The binder covers a mixed surface on a DUF493 family protein from a Bdellovibrionales bacterium: the flexible-looking N-terminal stretch, a hydrophobic patch where helices meet the C-terminus, and part of a sheet with an adjoining polar loop. Every structure and every effect on binding described here comes from computer prediction, not experiment.

Target sequence: MTKSRYTGDHSKFKSVLEAEYTWPADYMFKFIVPKDSVPKVEAMFPHHPISFRNSRNGNYISATITIRADSADLIIAIYEKASHIKGLIAL

Starting nanobody (VHH): QVQLVESGGGLVQSGDSLRLSCTASGRISDLILTGWYRQAPGKRRELVADIQKLGFITYADSVKGRFTISRDNTKDTVYLQMNSLKPEDTAVYYCNAKVGLGITDYWGKGTQVTVSS

Co-folded model of the target and the binder:
Amino acid sequence: MTKSRYTGDHSKFKSVLEAEYTWPADYMFKFIVPKDSVPKVEAMFPHHPISFRNSRNGNYISATITIRADSADLIIAIYEKASHIKGLIAL
Amino acid sequence: QVQLVESGGGLVQSGDSLRLSCTASGRISDLILTGWYRQAPGKRRELVADIQKLGFITYADSVKGRFTISRDNTKDTVYLQMNSLKPEDTAVYYCNAKVGLGITDYWGKGTQVTVSS
């Protein structure tokens, strides 16, 4: 029985982001979520368009969001918020 | 199209450690999530820990602080280090992998972990 979720070590991920991007940059998030979690994803991105695509499974939805990010810290903060959505997989 | 092979289970005493390994083979380029589930007799299968492609990790509350999941991408292997084992950790431990945007599940055959008092 699962009661909590948390993300891994962000310092290594931040180093990868800093090596790959010069800020500001467009960053594409892709999440796979259970259908019941779609409203939670929408709530995270009230001012950005979200592209939803149904899976062949039928129980999961992929969501793609592109954000103009000013820093790696913004991207990590978004992944931290996303980690609280049950069943969410970040790609 | 994905095969998962677990190893490392066994019989140990309370307080001991074990390390489980899960090696993936086949069409593994689209692996998005790998992890460990366990099932004790008469209980439902439950998530123990998983690790996402980007490295984000989830633990069940019951194992947090005692178990550590890790991954070696050069060996396509995910590990579960189990410290401070308790009798209530006794279960069959299954490796699970989720593949592709449609989320196809693959399961290993399971490995028994038995923790005696």

Residues are numbered sequentially along each chain, without an antibody numbering scheme. At the start, the binder's CDR1 lies against target I89 and L91, CDR2 spans target R5, F13, Y79 and the C-terminal residues, and CDR3 rests on target I32 and Y60. Each design is compared with its parent, the best design up to that point.

The first design makes G102D in CDR3, where the glycine only grazes target S55 and N57. Predicted binding is stronger, and this becomes the parent. The aspartate lies against target R56 and N57 and hydrogen-bonds to their backbone. A short carboxylate suits backbone NH groups, so it probably anchors CDR3 to this loop.

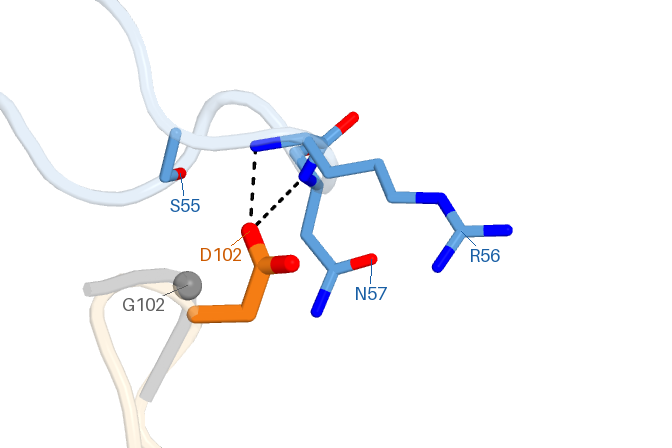
G102D beside target S55, R56 and N57, with the old side chain in gray, the new one in orange and target residues in blue. Throughout, dashed lines are the polar contacts of just the one model drawn; the discussion ignores those that don't recur across predictions.

F56L changes a CDR2 ring that sits against target F13, Y79 and A90. The mutation is expected to reduce affinity and is dropped. Leucine touches target Y6 and S83 instead, and binder K64 comes near the like-charged target R5. The smaller side chain apparently cannot replace the ring among the target's aromatics.

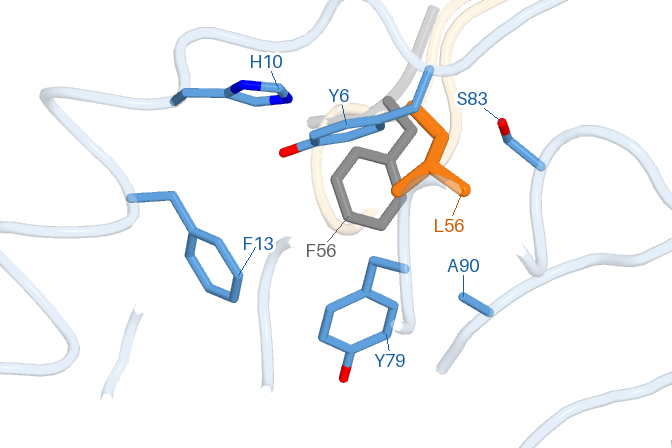
F56L with target Y6, H10, F13, Y79, S83 and A90.

Next door, I57Q replaces an isoleucine that skims target S4 through T7. Predicted binding is essentially unchanged, so the parent stays. Glutamine makes similarly faint contact with target R5, Y6 and T7, as befits a position at the rim.

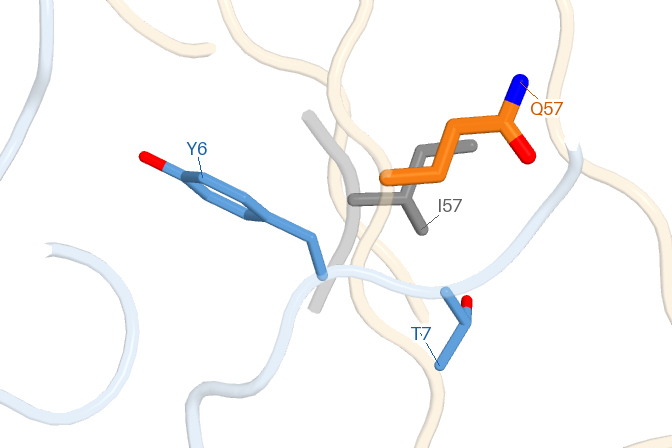
I57Q with target Y6 and T7.

Q52L alters a CDR2 glutamine that hydrogen-bonds to the backbone of target L88 and A90 and leans on I89. It is expected to enhance affinity and is carried forward. Leucine gives up those bonds and settles against target R5 and Y6. Binder F56 trades target A90 for R5, and binder L101 reaches target S55. Nonpolar contact with the N-terminal stretch, along with this resettling, seems to outweigh the lost hydrogen bonds.

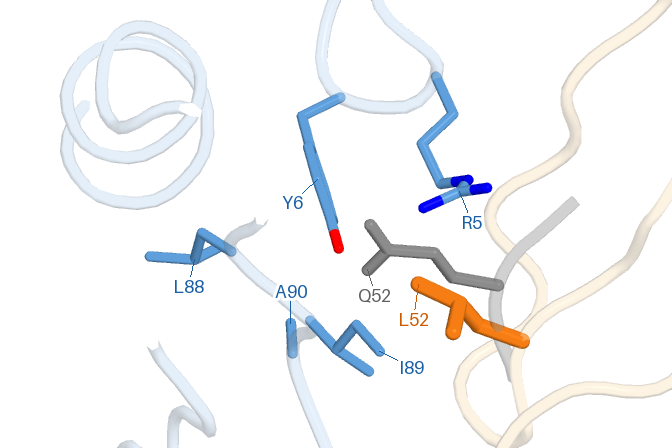
Q52L with target R5, Y6, L88, I89 and A90.

Binder D50, also in CDR2, forms a salt bridge with target R5, and the next design makes D50S. Predicted binding is far weaker, and the mutation is discarded. The binder can no longer be placed reliably. Serine is short and uncharged, so the likely cost is the pairing that holds the arginine.

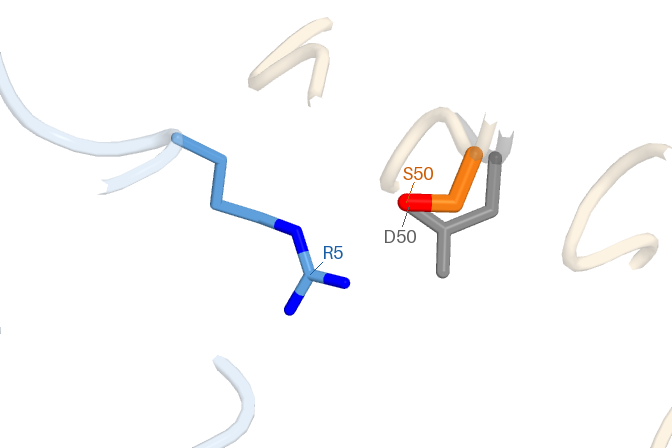
D50S near target R5, with the variant superimposed on the parent's pose.

I103V trims a CDR3 side chain that rests on target I32, Y60 and I89. This is expected to hurt, and isoleucine stays. Valine keeps target Y60 and I89 but misses I32, suggesting that the extra carbon is needed to span the patch.

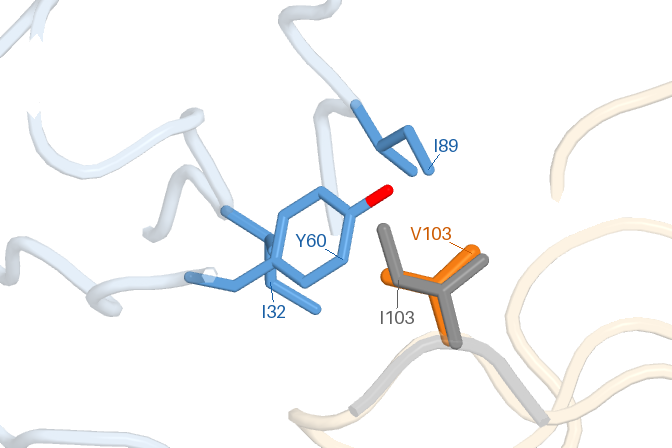
I103V with target I32, Y60 and I89.

D102S replaces the aspartate that, in this parent, hugs target S55, R56 and N57, hydrogen-bonding to S55 and to the backbone of the other two. It is expected to reduce affinity sharply and is not kept. No dependable binding pose emerges. A lone hydroxyl probably lacks the reach and charge to hold the loop as a carboxylate does.

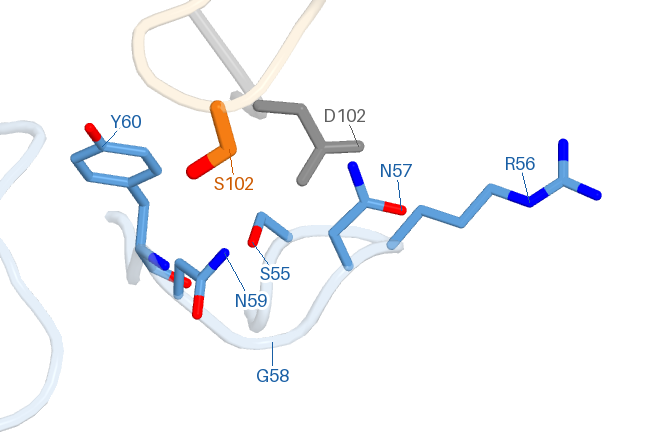
D102S beside target S55 through Y60, with the variant superimposed on the parent's pose.

Another design pairs L33Q in CDR1 with G100L in CDR3. The leucine only brushes target R5, and the glycine only brushes target I32. Predicted binding is much weaker, and neither mutation is kept. The complex becomes too uncertain to read contacts from. New polarity at 33 or crowding at 100 could be responsible, and the pair cannot separate them.

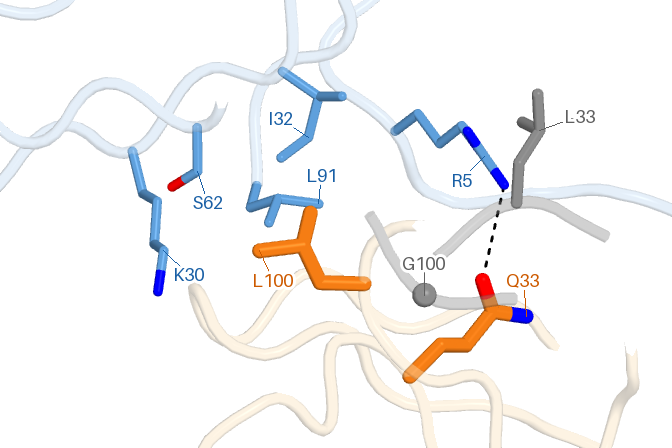
L33Q and G100L with target R5, K30, I32, S62 and L91.

L33M is then combined with I57Q, at positions that each make only glancing contact with target R5. Together they are expected to enhance affinity, and both enter the parent. Methionine reaches target I89, while the glutamine stays peripheral. Binder I32 gains contact with target I32, and binder L52 with target I89 and A90. Flexible methionine filling space by the C-terminus is the likelier cause, since I57Q alone made no difference, though that was in an earlier parent.

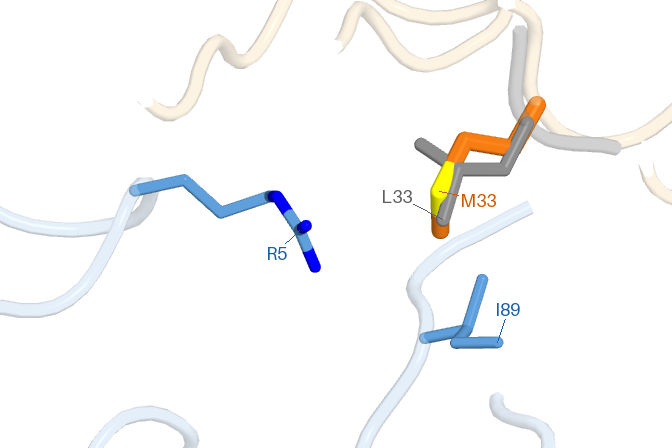
L33M with target R5 and I89.

I32R changes the binder's CDR1 isoleucine, which nestles against target I32, I89 and L91. The mutation is expected to hurt badly and is rejected. The prediction offers no trustworthy arrangement of the two chains, plausibly because a long, charged side chain fits poorly in an aliphatic cluster.

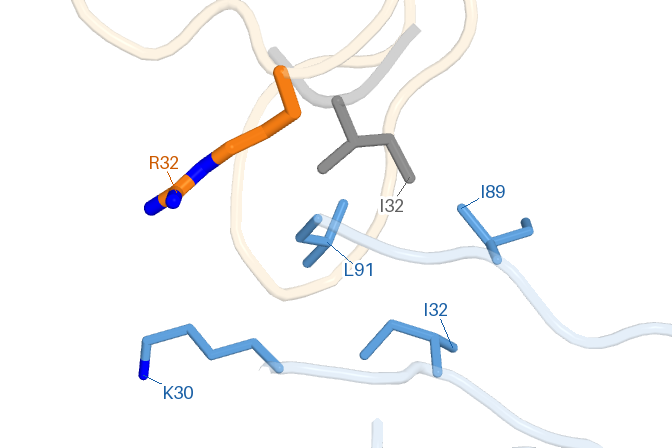
Binder I32R with target K30, I32, I89 and L91.

Q57L returns to the rim, where the glutamine has just a light touch on target R5. Predicted binding is weaker, so glutamine remains. Leucine touches that arginine just as lightly, while binder I32 loses target I32. The local contacts do not explain the result.

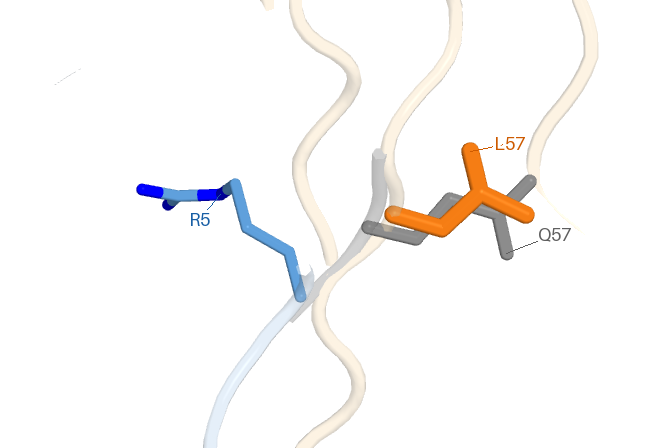
Q57L with target R5.

L54V shortens a CDR2 leucine that fits against target Y79, A90 and L91. A large drop in affinity is predicted, and the parent stands. Valine keeps target A90 and L91 but loses Y79, and binder L52 comes away from target I89. Leucine's length and shape seem to link the helix to the C-terminus.

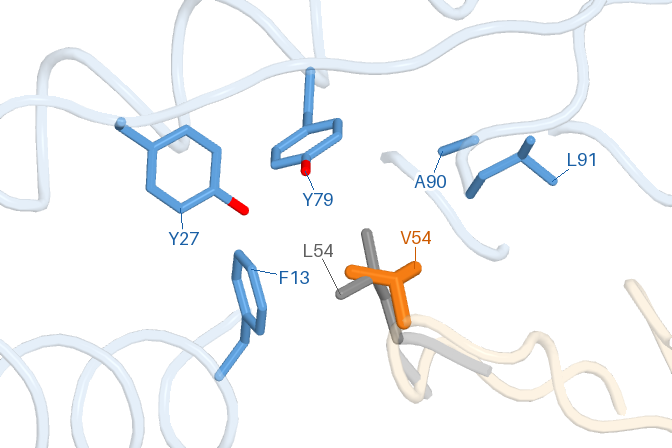
L54V with target F13, Y27, Y79, A90 and L91.

The next design combines Q57I, at the glutamine skirting target R5, with I103V, at the isoleucine lying on target I32, Y60 and I89. The pair is expected to reduce affinity and is set aside. I57 grazes target Y6 and T7, and V103 again misses target I32. Binder L52 also loses target I89, and binder F56 loses target R5. The earlier result for I103V alone could account for this, though Q57I may contribute.

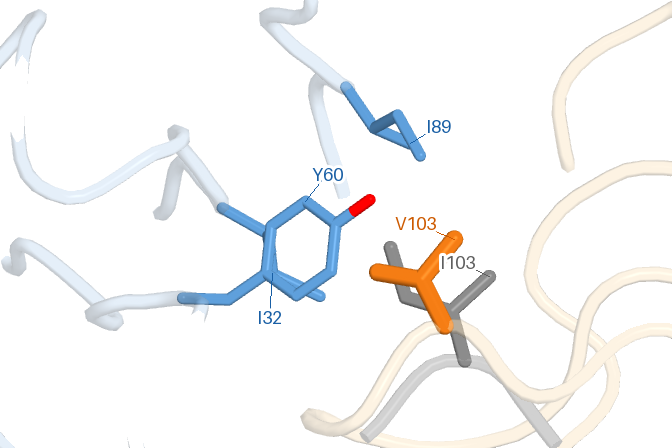
I103V with target I32, Y60 and I89.

D50E and D102S together alter the salt bridge to target R5 and the hydrogen bonds to the target's S55–N57 loop. Predicted binding is far weaker, and both aspartates stay. There is no credible pose to inspect. D102S was already very damaging alone, so this says little about glutamate at 50.

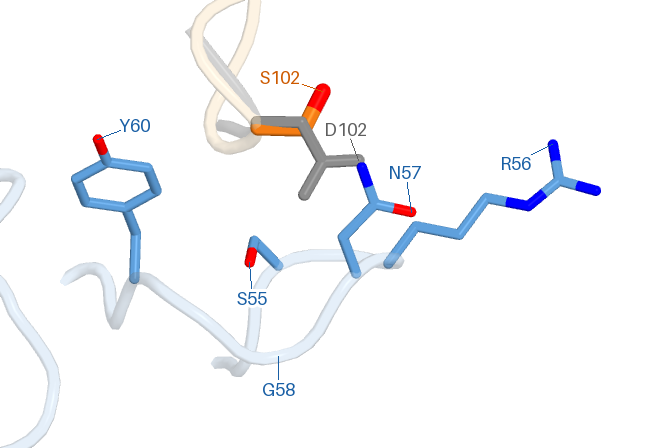
D102S beside target S55, R56, N57, G58 and Y60, with the variant superimposed on the parent's pose.

L54I and F56Y are conservative CDR2 mutations made together. The leucine contacts target Y79, A90 and L91, and the phenylalanine contacts target R5, Y6, H10, F13 and Y79. They are expected to hurt greatly and are not adopted. I54 exchanges target A90 for F13, Y56 loses target Y79, and binder L52 loses target I89. The patch appears sensitive to shape, but the blame could lie with the altered branching, the added hydroxyl or both.

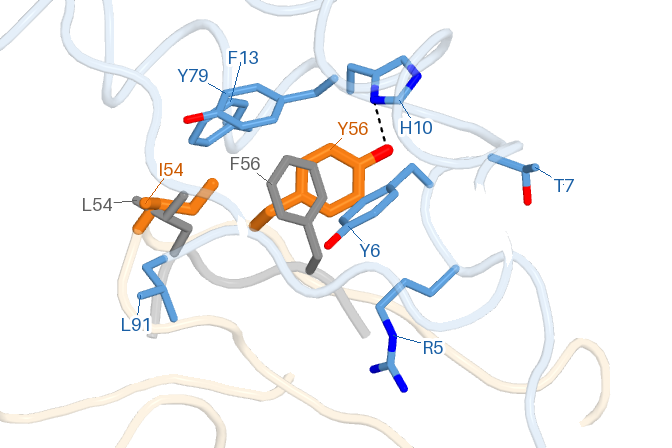
L54I and F56Y with target R5, Y6, T7, H10, F13, Y79 and L91.

In CDR3, G100R enlarges the glycine that brushes target I32, while D102E lengthens the aspartate bonded to the target's S55–N57 loop. Predicted binding falls steeply, leaving the parent in place. The binder's position becomes uncertain. Arginine may crowd a site near target K30, or glutamate may overshoot the loop; neither is tested alone.

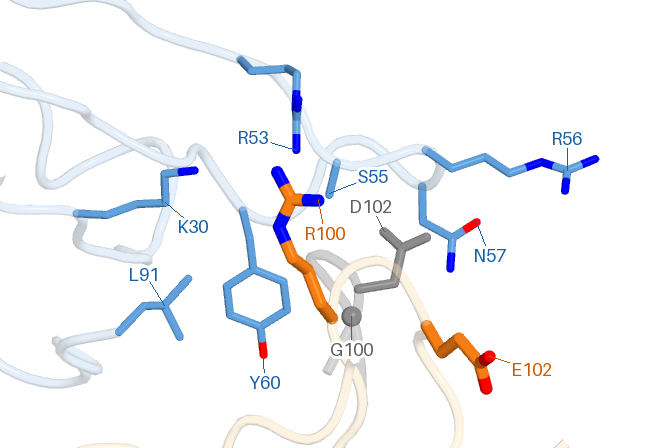
G100R and D102E with target K30, R53, S55, R56, N57, Y60 and L91, with the variant superimposed on the parent's pose.

D102G restores the starting glycine in place of the aspartate that grips target S55, R56 and N57. It is expected to reduce affinity severely and is dropped. The binder adopts a different pose, in which the glycine has no consistent contact with the target. As with serine, losing the carboxylate seems to release an anchor, although the starting design managed without it.

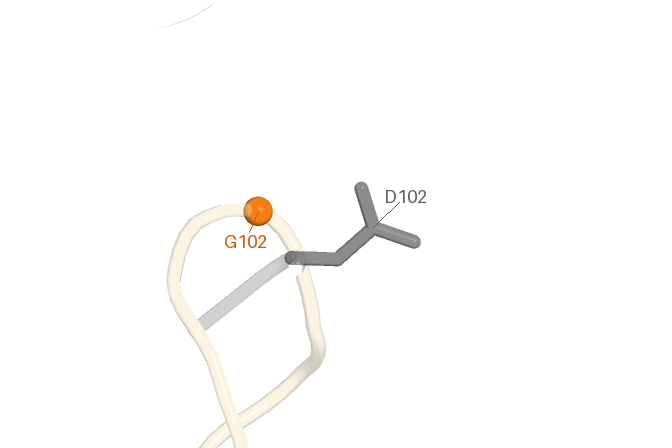
D102G, with the parent binder superimposed on the variant's pose and no target residue near enough to draw.

I103H puts an imidazole where isoleucine meets target I32, Y60 and I89. Predicted binding is much weaker, so it is not retained. No reliable complex is found. A flat, polar ring is probably a poor match for this greasy patch, where even valine falls short.

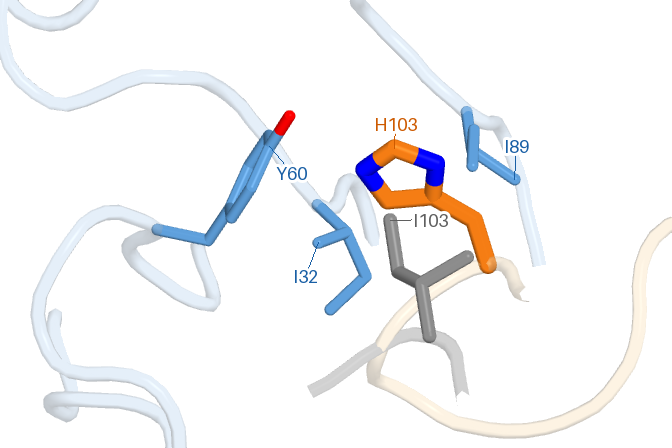
I103H with target I32, Y60 and I89.

L101N swaps a CDR3 leucine, lying across target I32, R53, S55 and S62, for an amide of similar size. The mutation is expected to hurt substantially, and leucine stays. The binder finds no convincing placement. Despite the polar neighbors, the site likely rewards nonpolar contact with target I32 and the stem of R53.

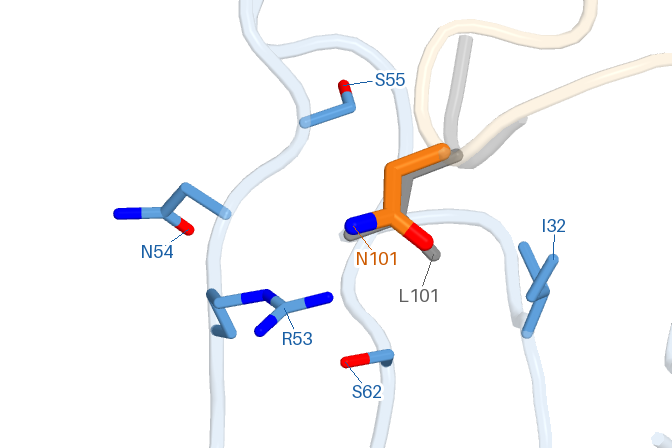
L101N with target I32, R53, N54, S55 and S62, with the variant superimposed on the parent's pose.

The best design overall carries L33M, Q52L, I57Q and G102D. Its predicted binding is far stronger than the start's, and its interface is modelled with confidence.

Final sequence: QVQLVESGGGLVQSGDSLRLSCTASGRISDLIMTGWYRQAPGKRRELVADILKLGFQTYADSVKGRFTISRDNTKDTVYLQMNSLKPEDTAVYYCNAKVGLDITDYWGKGTQVTVSS

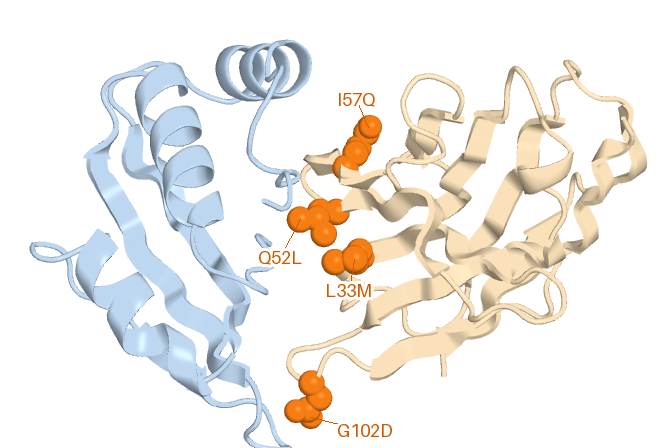
The final complex, with the target in pale blue, the binder in pale orange and side chains that differ from the start as orange spheres.

On this target, the predictions favor a closely fitted hydrophobic center with an aspartate on either side. Binder D50 pairs with target R5, which also hydrogen-bonds to binder T58, and binder D102 holds the target's S55–N57 loop. Between them, the target's I32, Y60 and C-terminal I89 to L91 call for nonpolar partners: isoleucine at binder positions 32 and 103, leucine at 52 and 101, and probably methionine at 33. The patch around target F13 and Y79 is best served by leucine at binder 54 and phenylalanine at 56. Glutamine suits the binder's rim position 57, for reasons the contacts leave unclear.

The predictions argue against removing either carboxylate, shortening the side chains at binder 54, 56 or 103, and placing polar or charged groups at 32, 101 or 103. Glycine is the safer choice at binder 100, although larger residues there appear only alongside other mutations. Binder K64 remains near the like-charged target K3, a possible repulsion that none of these designs tests.